User: The target is the UPF0235 protein SAMN05428979_3401 from Alphaproteobacteria.

Target sequence: MNARSPRPFEQVAGGGLRLRVRVTPKAAHDRVDGVVTRDDGLCVLKLRVRAVPDKGAANRAVIAFVARLLGLPKRDVRLVSGAAARVKLLELDADAQELAARLCSICDRAG

Starting nanobody, numbered sequentially: DVQLQASGGGSVQAGGSLRLSCVASQNLSDIWSVGWYRQVPGSQRERVALIVDGGIFYAGSVEGRFTISRDNAKNSIYLQMNNLKPEDSAVYYCRARGDNEYWGQGTQVTVSS

Co-folded model of the target and the binder:
Amino acid sequence: MNARSPRPFEQVAGGGLRLRVRVTPKAAHDRVDGVVTRDDGLCVLKLRVRAVPDKGAANRAVIAFVARLLGLPKRDVRLVSGAAARVKLLELDADAQELAARLCSICDRAG
Amino acid sequence: DVQLQASGGGSVQAGGSLRLSCVASQNLSDIWSVGWYRQVPGSQRERVALIVDGGIFYAGSVEGRFTISRDNAKNSIYLQMNNLKPEDSAVYYCRARGDNEYWGQGTQVTVSS
Repeated sequence: MNARSPRPFEQVAGGGLRLRVRVTPKAAHDRVDGVVTRDDGLCVLKLRVRAVPDKGAANRAVIAFVARLLGLPKRDVRLVSGAAARVKLLELDADAQELAARLCSICDRAG
Repeated sequence: DVQLQASGGGSVQAGGSLRLSCVASQNLSDIWSVGWYRQVPGSQRERVALIVDGGIFYAGSVEGRFTISRDNAKNSIYLQMNNLKPEDSAVYYCRARGDNEYWGQGTQVTVSS
């Protein structure tokens, strides 16, 4: 059985997605840098945001950037883990199939 | 902002066909998802068909019977509905998503047995 390429997201009960991101603050522009698979097999989407490295500003910028990337209101992008860390877990409260297809496209273009 | 105008609904007998059209007020080049949803009064709006960055997805209840398509030159989204069943009766809404989400006003489809 061949393993599929790991993705930085998975479906959650109730129809949304969880998305793992690794955030570099103080960038010139908000952008997707690519996907990295850690040594433990965990896959994260690398992002840059313009916000300063202050945790509150960086977290708000990540939420806003992901919301824009996926055409969601900010309230549908929730930080559920990693407020003080570079790797953050976001919950996306929208149609999981649509979001997964979009995220796969983003990941494939970044690679 | 993108305005969507849906049309093509109507009444047909079971087994019949209809083609829905959705025309956008401007080109859809910045839109990465287009689709059709339907709603029966008292229920949540349900996904029928999507095109997401070129991938096509259908609800299981319509797969093999409905075909979604997109004509970027005409700023249009279509839903060809074949072998219609009474269960397909609903208001059908087209929707586009890019940085924001845009909905058409809906078009009624009524399938009689």

Model: All structures and effects here are computed from structure predictions rather than measured.

User: Relative to the starting nanobody, would R95K with D99Y be expected to raise or lower binding?

Model: Raise it, most likely. In CDR3, Lys95 keeps the salt bridge that Arg95 makes with the target's Glu98. Asp99 only grazes target Arg68 and Gly71, whereas Tyr99 rests against Arg68, plausibly because a ring offers the long arginine side chain more surface. Binder Tyr37 also gains a hydrogen bond to target Asp95, though binder Glu101 now lies near the like-charged Glu98. Neither mutation can be credited alone, and both carry forward into the running best.

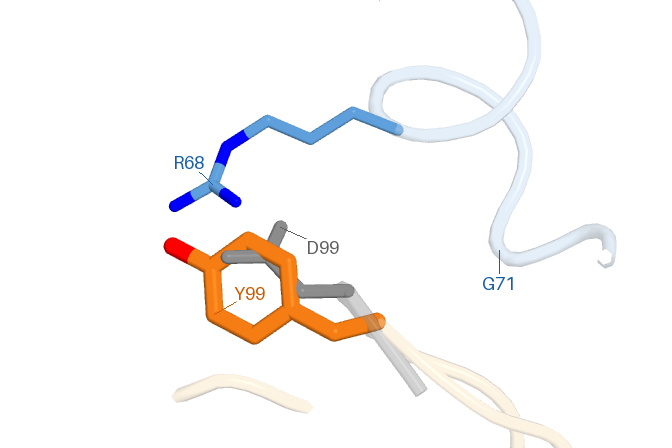
D99Y beside target Arg68 and Gly71, with the old side chain gray, the new one orange and target residues blue. Throughout, dashed lines are the polar contacts of just the one model drawn; the text goes by what most predictions agree on, which may be fewer bonds.

User: Characterise the effect of S33D with D53S on predicted binding.

Model: Strongly unfavourable: predicted binding suffers badly. In the running best, Ser33 of CDR1 hydrogen-bonds to target Glu98, while Asp53 of CDR2 forms salt bridges with target Arg102 and Arg109 and a hydrogen bond with Ser105. The mutant docks differently, with Asp33 pairing with Arg102 and Ser53 merely touching Ser105. Moving the negative charge toward Glu98 may be what shifts the pose.

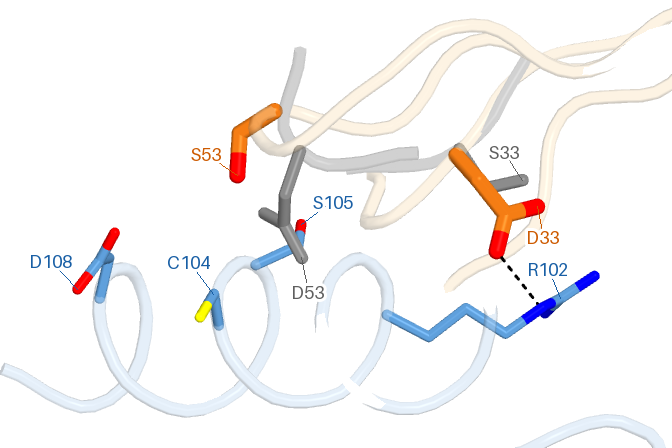
D53S and S33D near target Arg102, Cys104, Ser105 and Asp108, with the old binder overlaid on the new pose.

User: Predict the consequence of L50M, K95T and R97P for target engagement.

Model: Probably far weaker engagement. All three original residues meet the target's Glu98: Leu50 of CDR2 lies against it, and Lys95 and Arg97 form salt bridges with it. Arg97 also hydrogen-bonds to the backbone of target Gly71. The mutant has no reliable placement, so its contacts are unknown, but stripping the positive charges from around Glu98 is a likely cause.

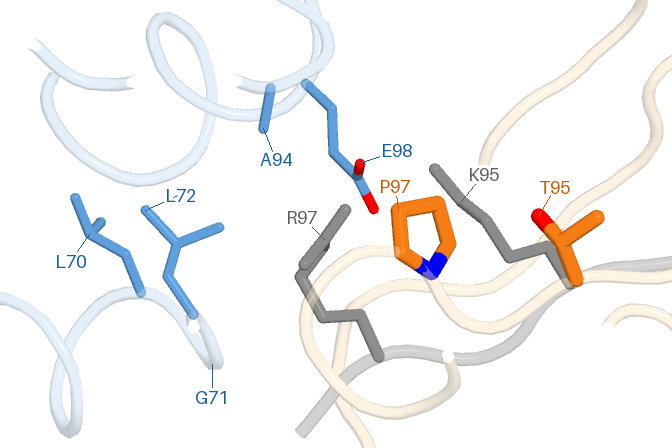
R97P and K95T overlaid on the earlier pose, near target Leu70, Gly71, Leu72 and Glu98.

User: Would W32E be expected to raise or lower binding relative to the running best?

Model: Lower it sharply, most likely. Trp32 of CDR1 lies against the target's helical residues Leu70 and Arg102, and with Glu32 no convincing complex emerges. Glutamate might seem a good partner for Arg102, but it probably cannot replace the broad ring covering Leu70, and it brings negative charge near target Glu98.

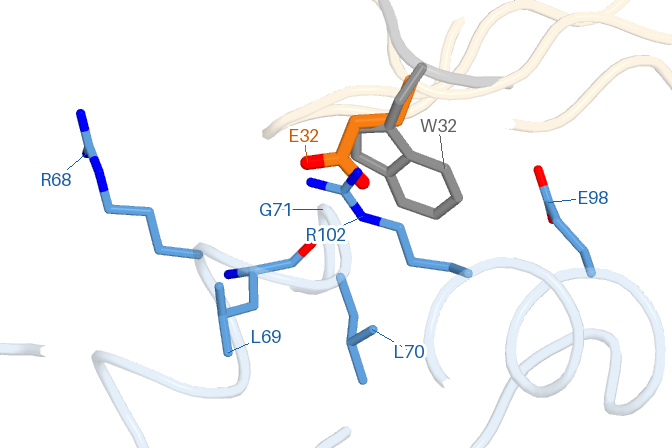
W32E overlaid on the earlier pose, near target Leu70, Glu98 and Arg102.

User: How would you characterise the effect of K95R, N100R and E101L?

Model: Favourable: binding is predicted to improve. The restored Arg95 keeps the salt bridge to target Glu98, and Arg100, like the asparagine before it, only brushes target Gly71. Replacing binder Glu101 with leucine, which also just skims Gly71, removes a negative charge close to Glu98. That relief may explain the gain despite the loss of binder Tyr37's hydrogen bond to target Asp95, although the mutations are not separated. This mutant becomes the running best.

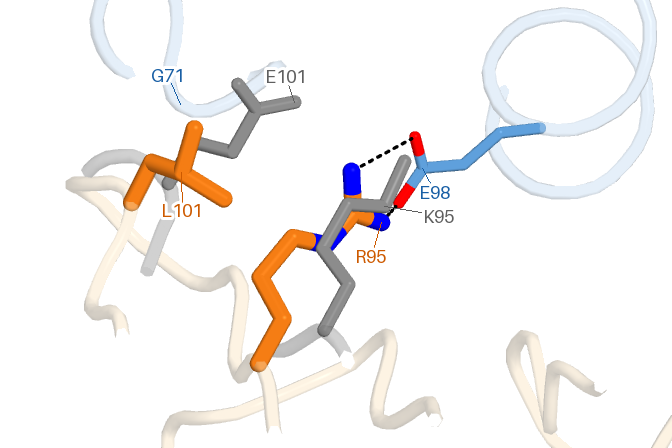
K95R and E101L with target Gly71 and Glu98.

User: What do you predict for engagement with R97H, G98R and Y99N?

Model: Probably a much weaker hold. This CDR3 stretch normally fastens to the target's Gly71 loop: Arg97 hydrogen-bonds to the Gly71 backbone while pairing with target Glu98, binder Gly98 makes a backbone-to-backbone hydrogen bond with Gly71, and Tyr99 leans on target Arg68. The mutant cannot be placed with confidence. Histidine is shorter than arginine and mostly neutral, and a side chain at binder position 98 may crowd the backbone pairing.

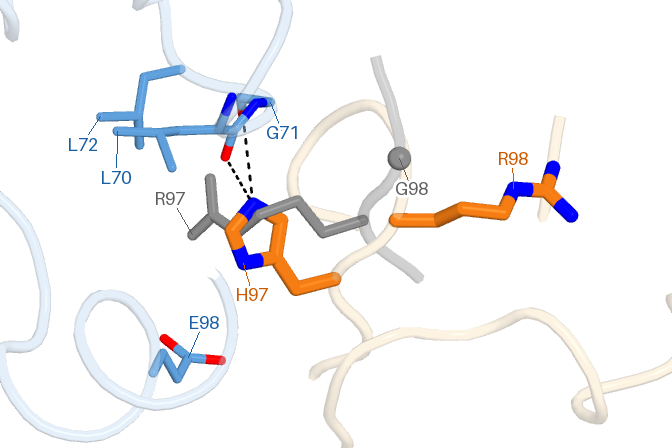
R97H and G98R with target Leu70, Gly71, Leu72 and Glu98.

User: Is S33P with D53G predicted to raise or lower binding?

Model: Lower it greatly, in all likelihood. Proline lacks the hydroxyl that Ser33 offers target Glu98, and glycine lacks the charge that Asp53 offers target Arg102 and Arg109. No dependable pose remains. Either loss could be responsible, as could altered loop shapes.

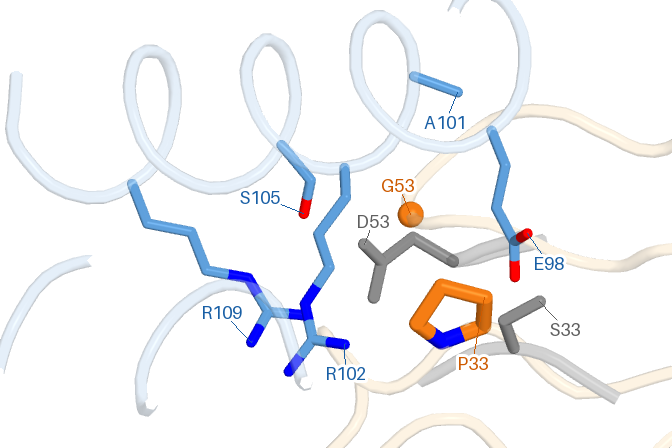
D53G and S33P with target Glu98, Ala101, Arg102, Ser105 and Arg109.

User: Characterise the effect of D53M, F57L and L101N.

Model: Very unfavourable: modelled binding drops steeply. Met53 still touches target Ser105 but cannot make Asp53's salt bridges. In CDR2, Phe57 covers target Gln97 and Ala101, whereas Leu57 meets Gln97 and Glu98, and binder Val52 loses touch with target Arg102. Asn101 stays marginal, as Leu101 is. The loosened grip around Arg102 seems the likeliest cause.

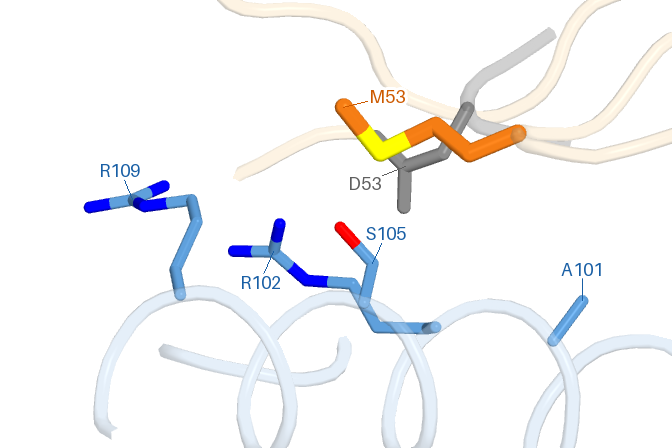
D53M with target Ala101, Arg102, Ser105 and Arg109.

User: Predict the consequence of L101P for engagement.

Model: Probably weaker engagement. Leucine and proline at this CDR3 position both only graze target Gly71, so the contacts do not explain the decline. Proline's restricted backbone may disturb the shape of the binder's loop.

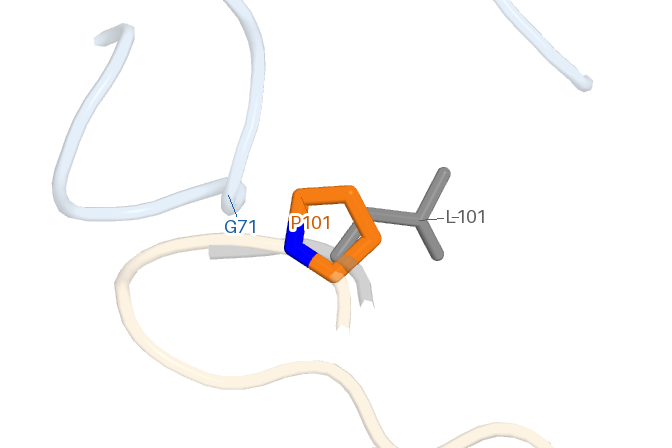
L101P with target Gly71.

User: Relative to the running best, would S33K with V52E be expected to raise or lower binding?

Model: Most likely lower it by a wide margin. Ser33 hydrogen-bonds to target Glu98, and Val52 of CDR2 nestles against the target helix at Glu98, Ala101 and Arg102. The mutant finds no trustworthy pose. Although each new charge has a potential partner nearby, long charged side chains may not fit where small ones sit so close to the helix.

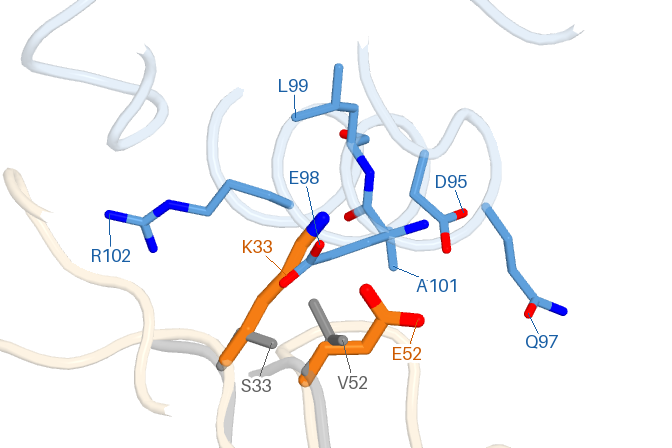
V52E and S33K overlaid on the earlier pose, near target Gln97, Glu98, Ala101 and Arg102.

User: Characterise the effect of F57Y, R95T and R100W.

Model: Highly unfavourable: binding is expected to suffer considerably. Tyr57 keeps phenylalanine's contacts with target Gln97 and Ala101, but Thr95 gives up the salt bridge to target Glu98, and Trp100 makes no lasting contact where Arg100 brushes target Gly71. Binder Trp32 also loses touch with Glu98, and binder Gly98 loses its backbone bond to Gly71. The missing salt bridge is a plausible cause, though it is not isolated here.

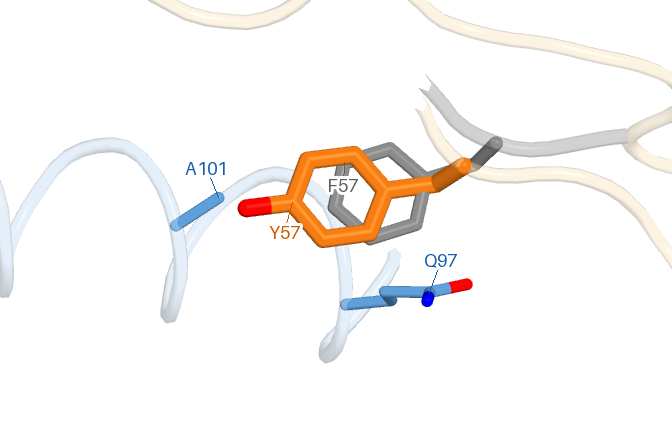
F57Y with target Gln97 and Ala101.

User: And the predicted consequence of R95Y alone?

Model: Probably a weaker interaction. Tyr95 still reaches target Glu98, lying against it and donating a hydrogen bond, but the salt bridge is gone. With arginine and lysine both tolerated here, this suggests that Glu98 prefers a positive partner to a neutral donor.

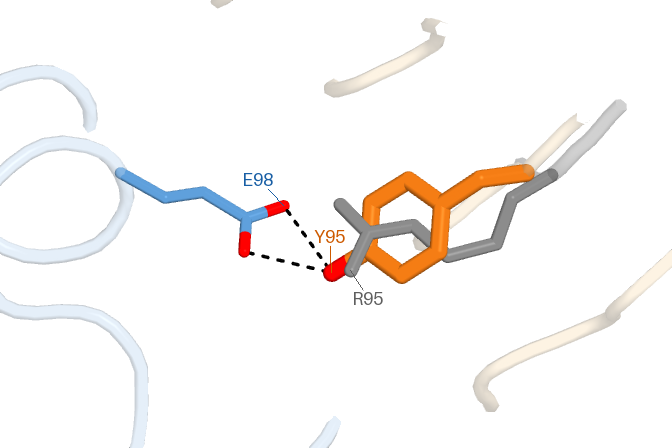
R95Y with target Glu98.

User: Would V52R be expected to raise or lower binding?

Model: Lower it substantially, most likely. Val52 fits against target Glu98, Ala101 and Arg102, and with arginine there the prediction settles on no clear arrangement. The mutant containing Glu52 behaves similarly, so this spot appears to suit a compact nonpolar side chain better than a long one of either charge.

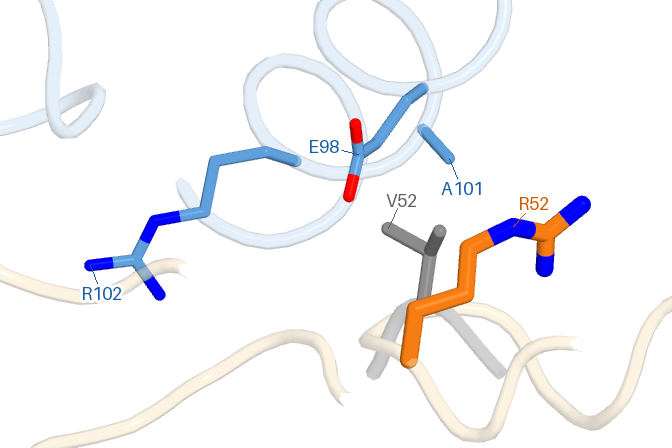
V52R with target Glu98, Ala101 and Arg102.

User: How do L50T and D53F affect modelled binding?

Model: Unfavourably: a large loss is predicted. Threonine offers less nonpolar surface than Leu50 presents to target Glu98, and phenylalanine cannot replace Asp53's salt bridges to target Arg102 and Arg109. The mutant's position on the target is uncertain. Every mutant that replaces Asp53 fares much worse, which points to its charge, although each carries other mutations too.

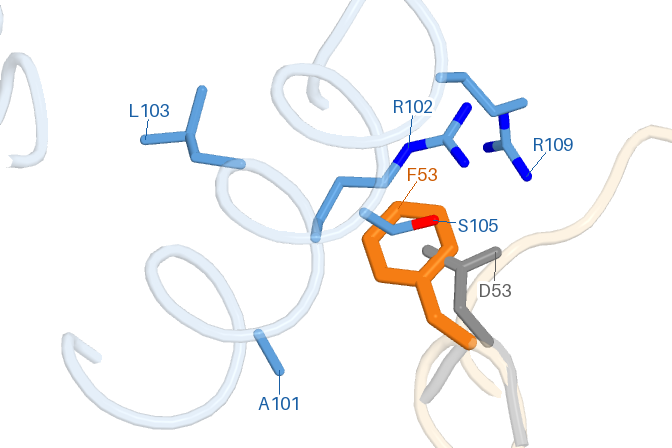
D53F overlaid on the earlier pose, near target Ala101, Arg102, Ser105 and Arg109.

User: Predict the consequence of R100N with L101F.

Model: Probably much weaker engagement. Asn100 skims target Gly71 just as Arg100 does, while Phe101 rests on target Pro73 in place of leucine's glancing contact with Gly71. These contacts do not account for so large a drop. The lost positive charge or the bulkier ring could be involved.

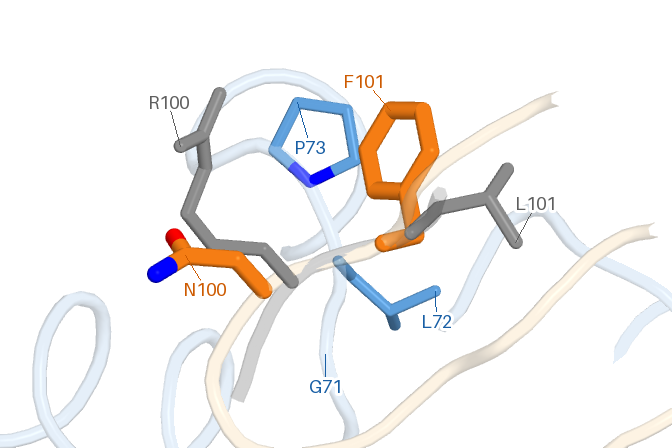
L101F and R100N with target Gly71, Leu72 and Pro73.

User: Is R97F with G98Y predicted to raise or lower binding?

Model: Lower it severely, most likely, with no credible docking left. Phenylalanine can supply neither Arg97's salt bridge to target Glu98 nor its side-chain hydrogen bonding toward the target's Gly71 loop. Tyrosine may also obstruct the close backbone approach that binder Gly98 makes to Gly71.

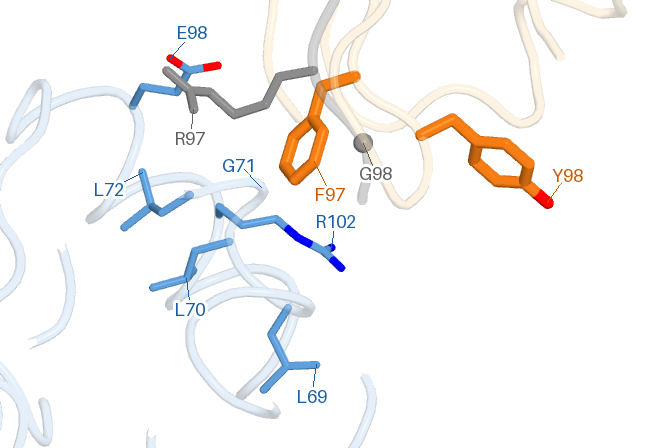
R97F and G98Y with target Leu70, Gly71, Leu72 and Glu98.

User: Characterise the effect of G55K.

Model: Favourable: predicted binding improves. Neither glycine nor lysine at this CDR2 position keeps a consistent contact with the target, so the contacts leave the gain unexplained. An indirect effect on loop shape or overall charge is possible. Lys55 is kept in the running best.

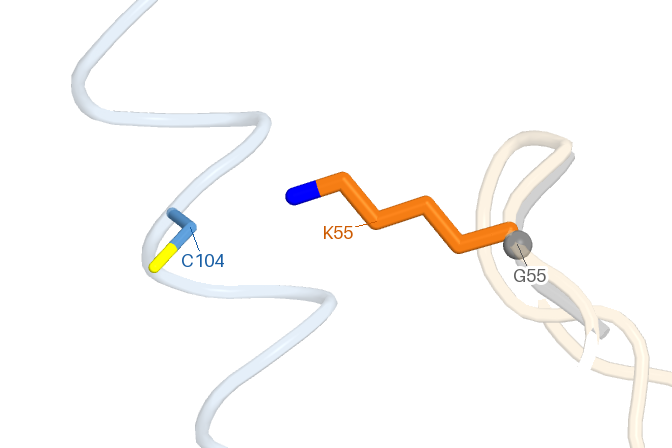
G55K with target Cys104.

User: Which design comes out best overall?

Model: The one carrying G55K, D99Y, N100R and E101L, with Arg95 restored. Its interface is modelled with confidence, and it is predicted to bind far better than the starting nanobody.

Final sequence: DVQLQASGGGSVQAGGSLRLSCVASQNLSDIWSVGWYRQVPGSQRERVALIVDGKIFYAGSVEGRFTISRDNAKNSIYLQMNNLKPEDSAVYYCRARGYRLYWGQGTQVTVSS

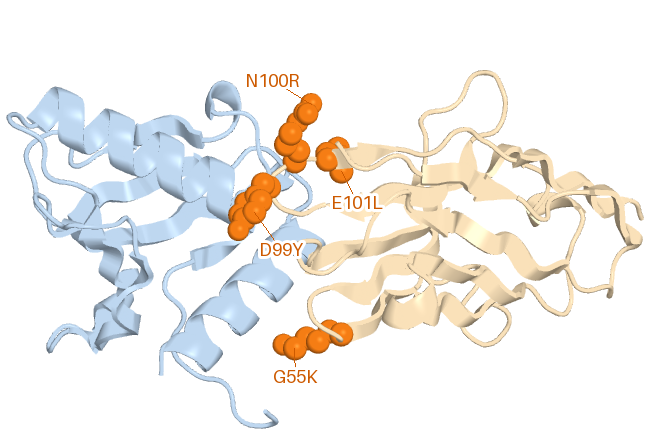
The final complex, with the target pale blue, the binder pale orange and the side chains that differ from the start as orange spheres.

User: What does this target want from a binder?

Model: The predictions favour a binder built around the target's helical Glu98, with positive side chains at binder positions 95 and 97, a small hydrogen-bonding Ser33, and nonpolar Leu50 and Val52 alongside. Further along that helix, target Arg102 and Ser105 suit the acidic Asp53. Aromatic rings cover the flanks: binder Trp32 on target Leu70 and Arg102, Phe57 on Gln97 and Ala101, and Tyr99 on Arg68. The target's Gly71 backbone takes hydrogen bonds from binder Arg97 and Gly98, and framework Arg47, never varied, pairs with target Asp95 and Gln97.

The predictions also favour binder Lys55 and, as a pair, Arg100 and Leu101, though these hardly touch the target. They argue against new acidic residues near target Glu98, removing the binder's charges at 53, 95 or 97, replacing Trp32 with an acid, long charged side chains at 52, and proline at 101. The evidence is firmest for binder positions 32, 52, 55, 95 and 101, where single mutations isolate an effect.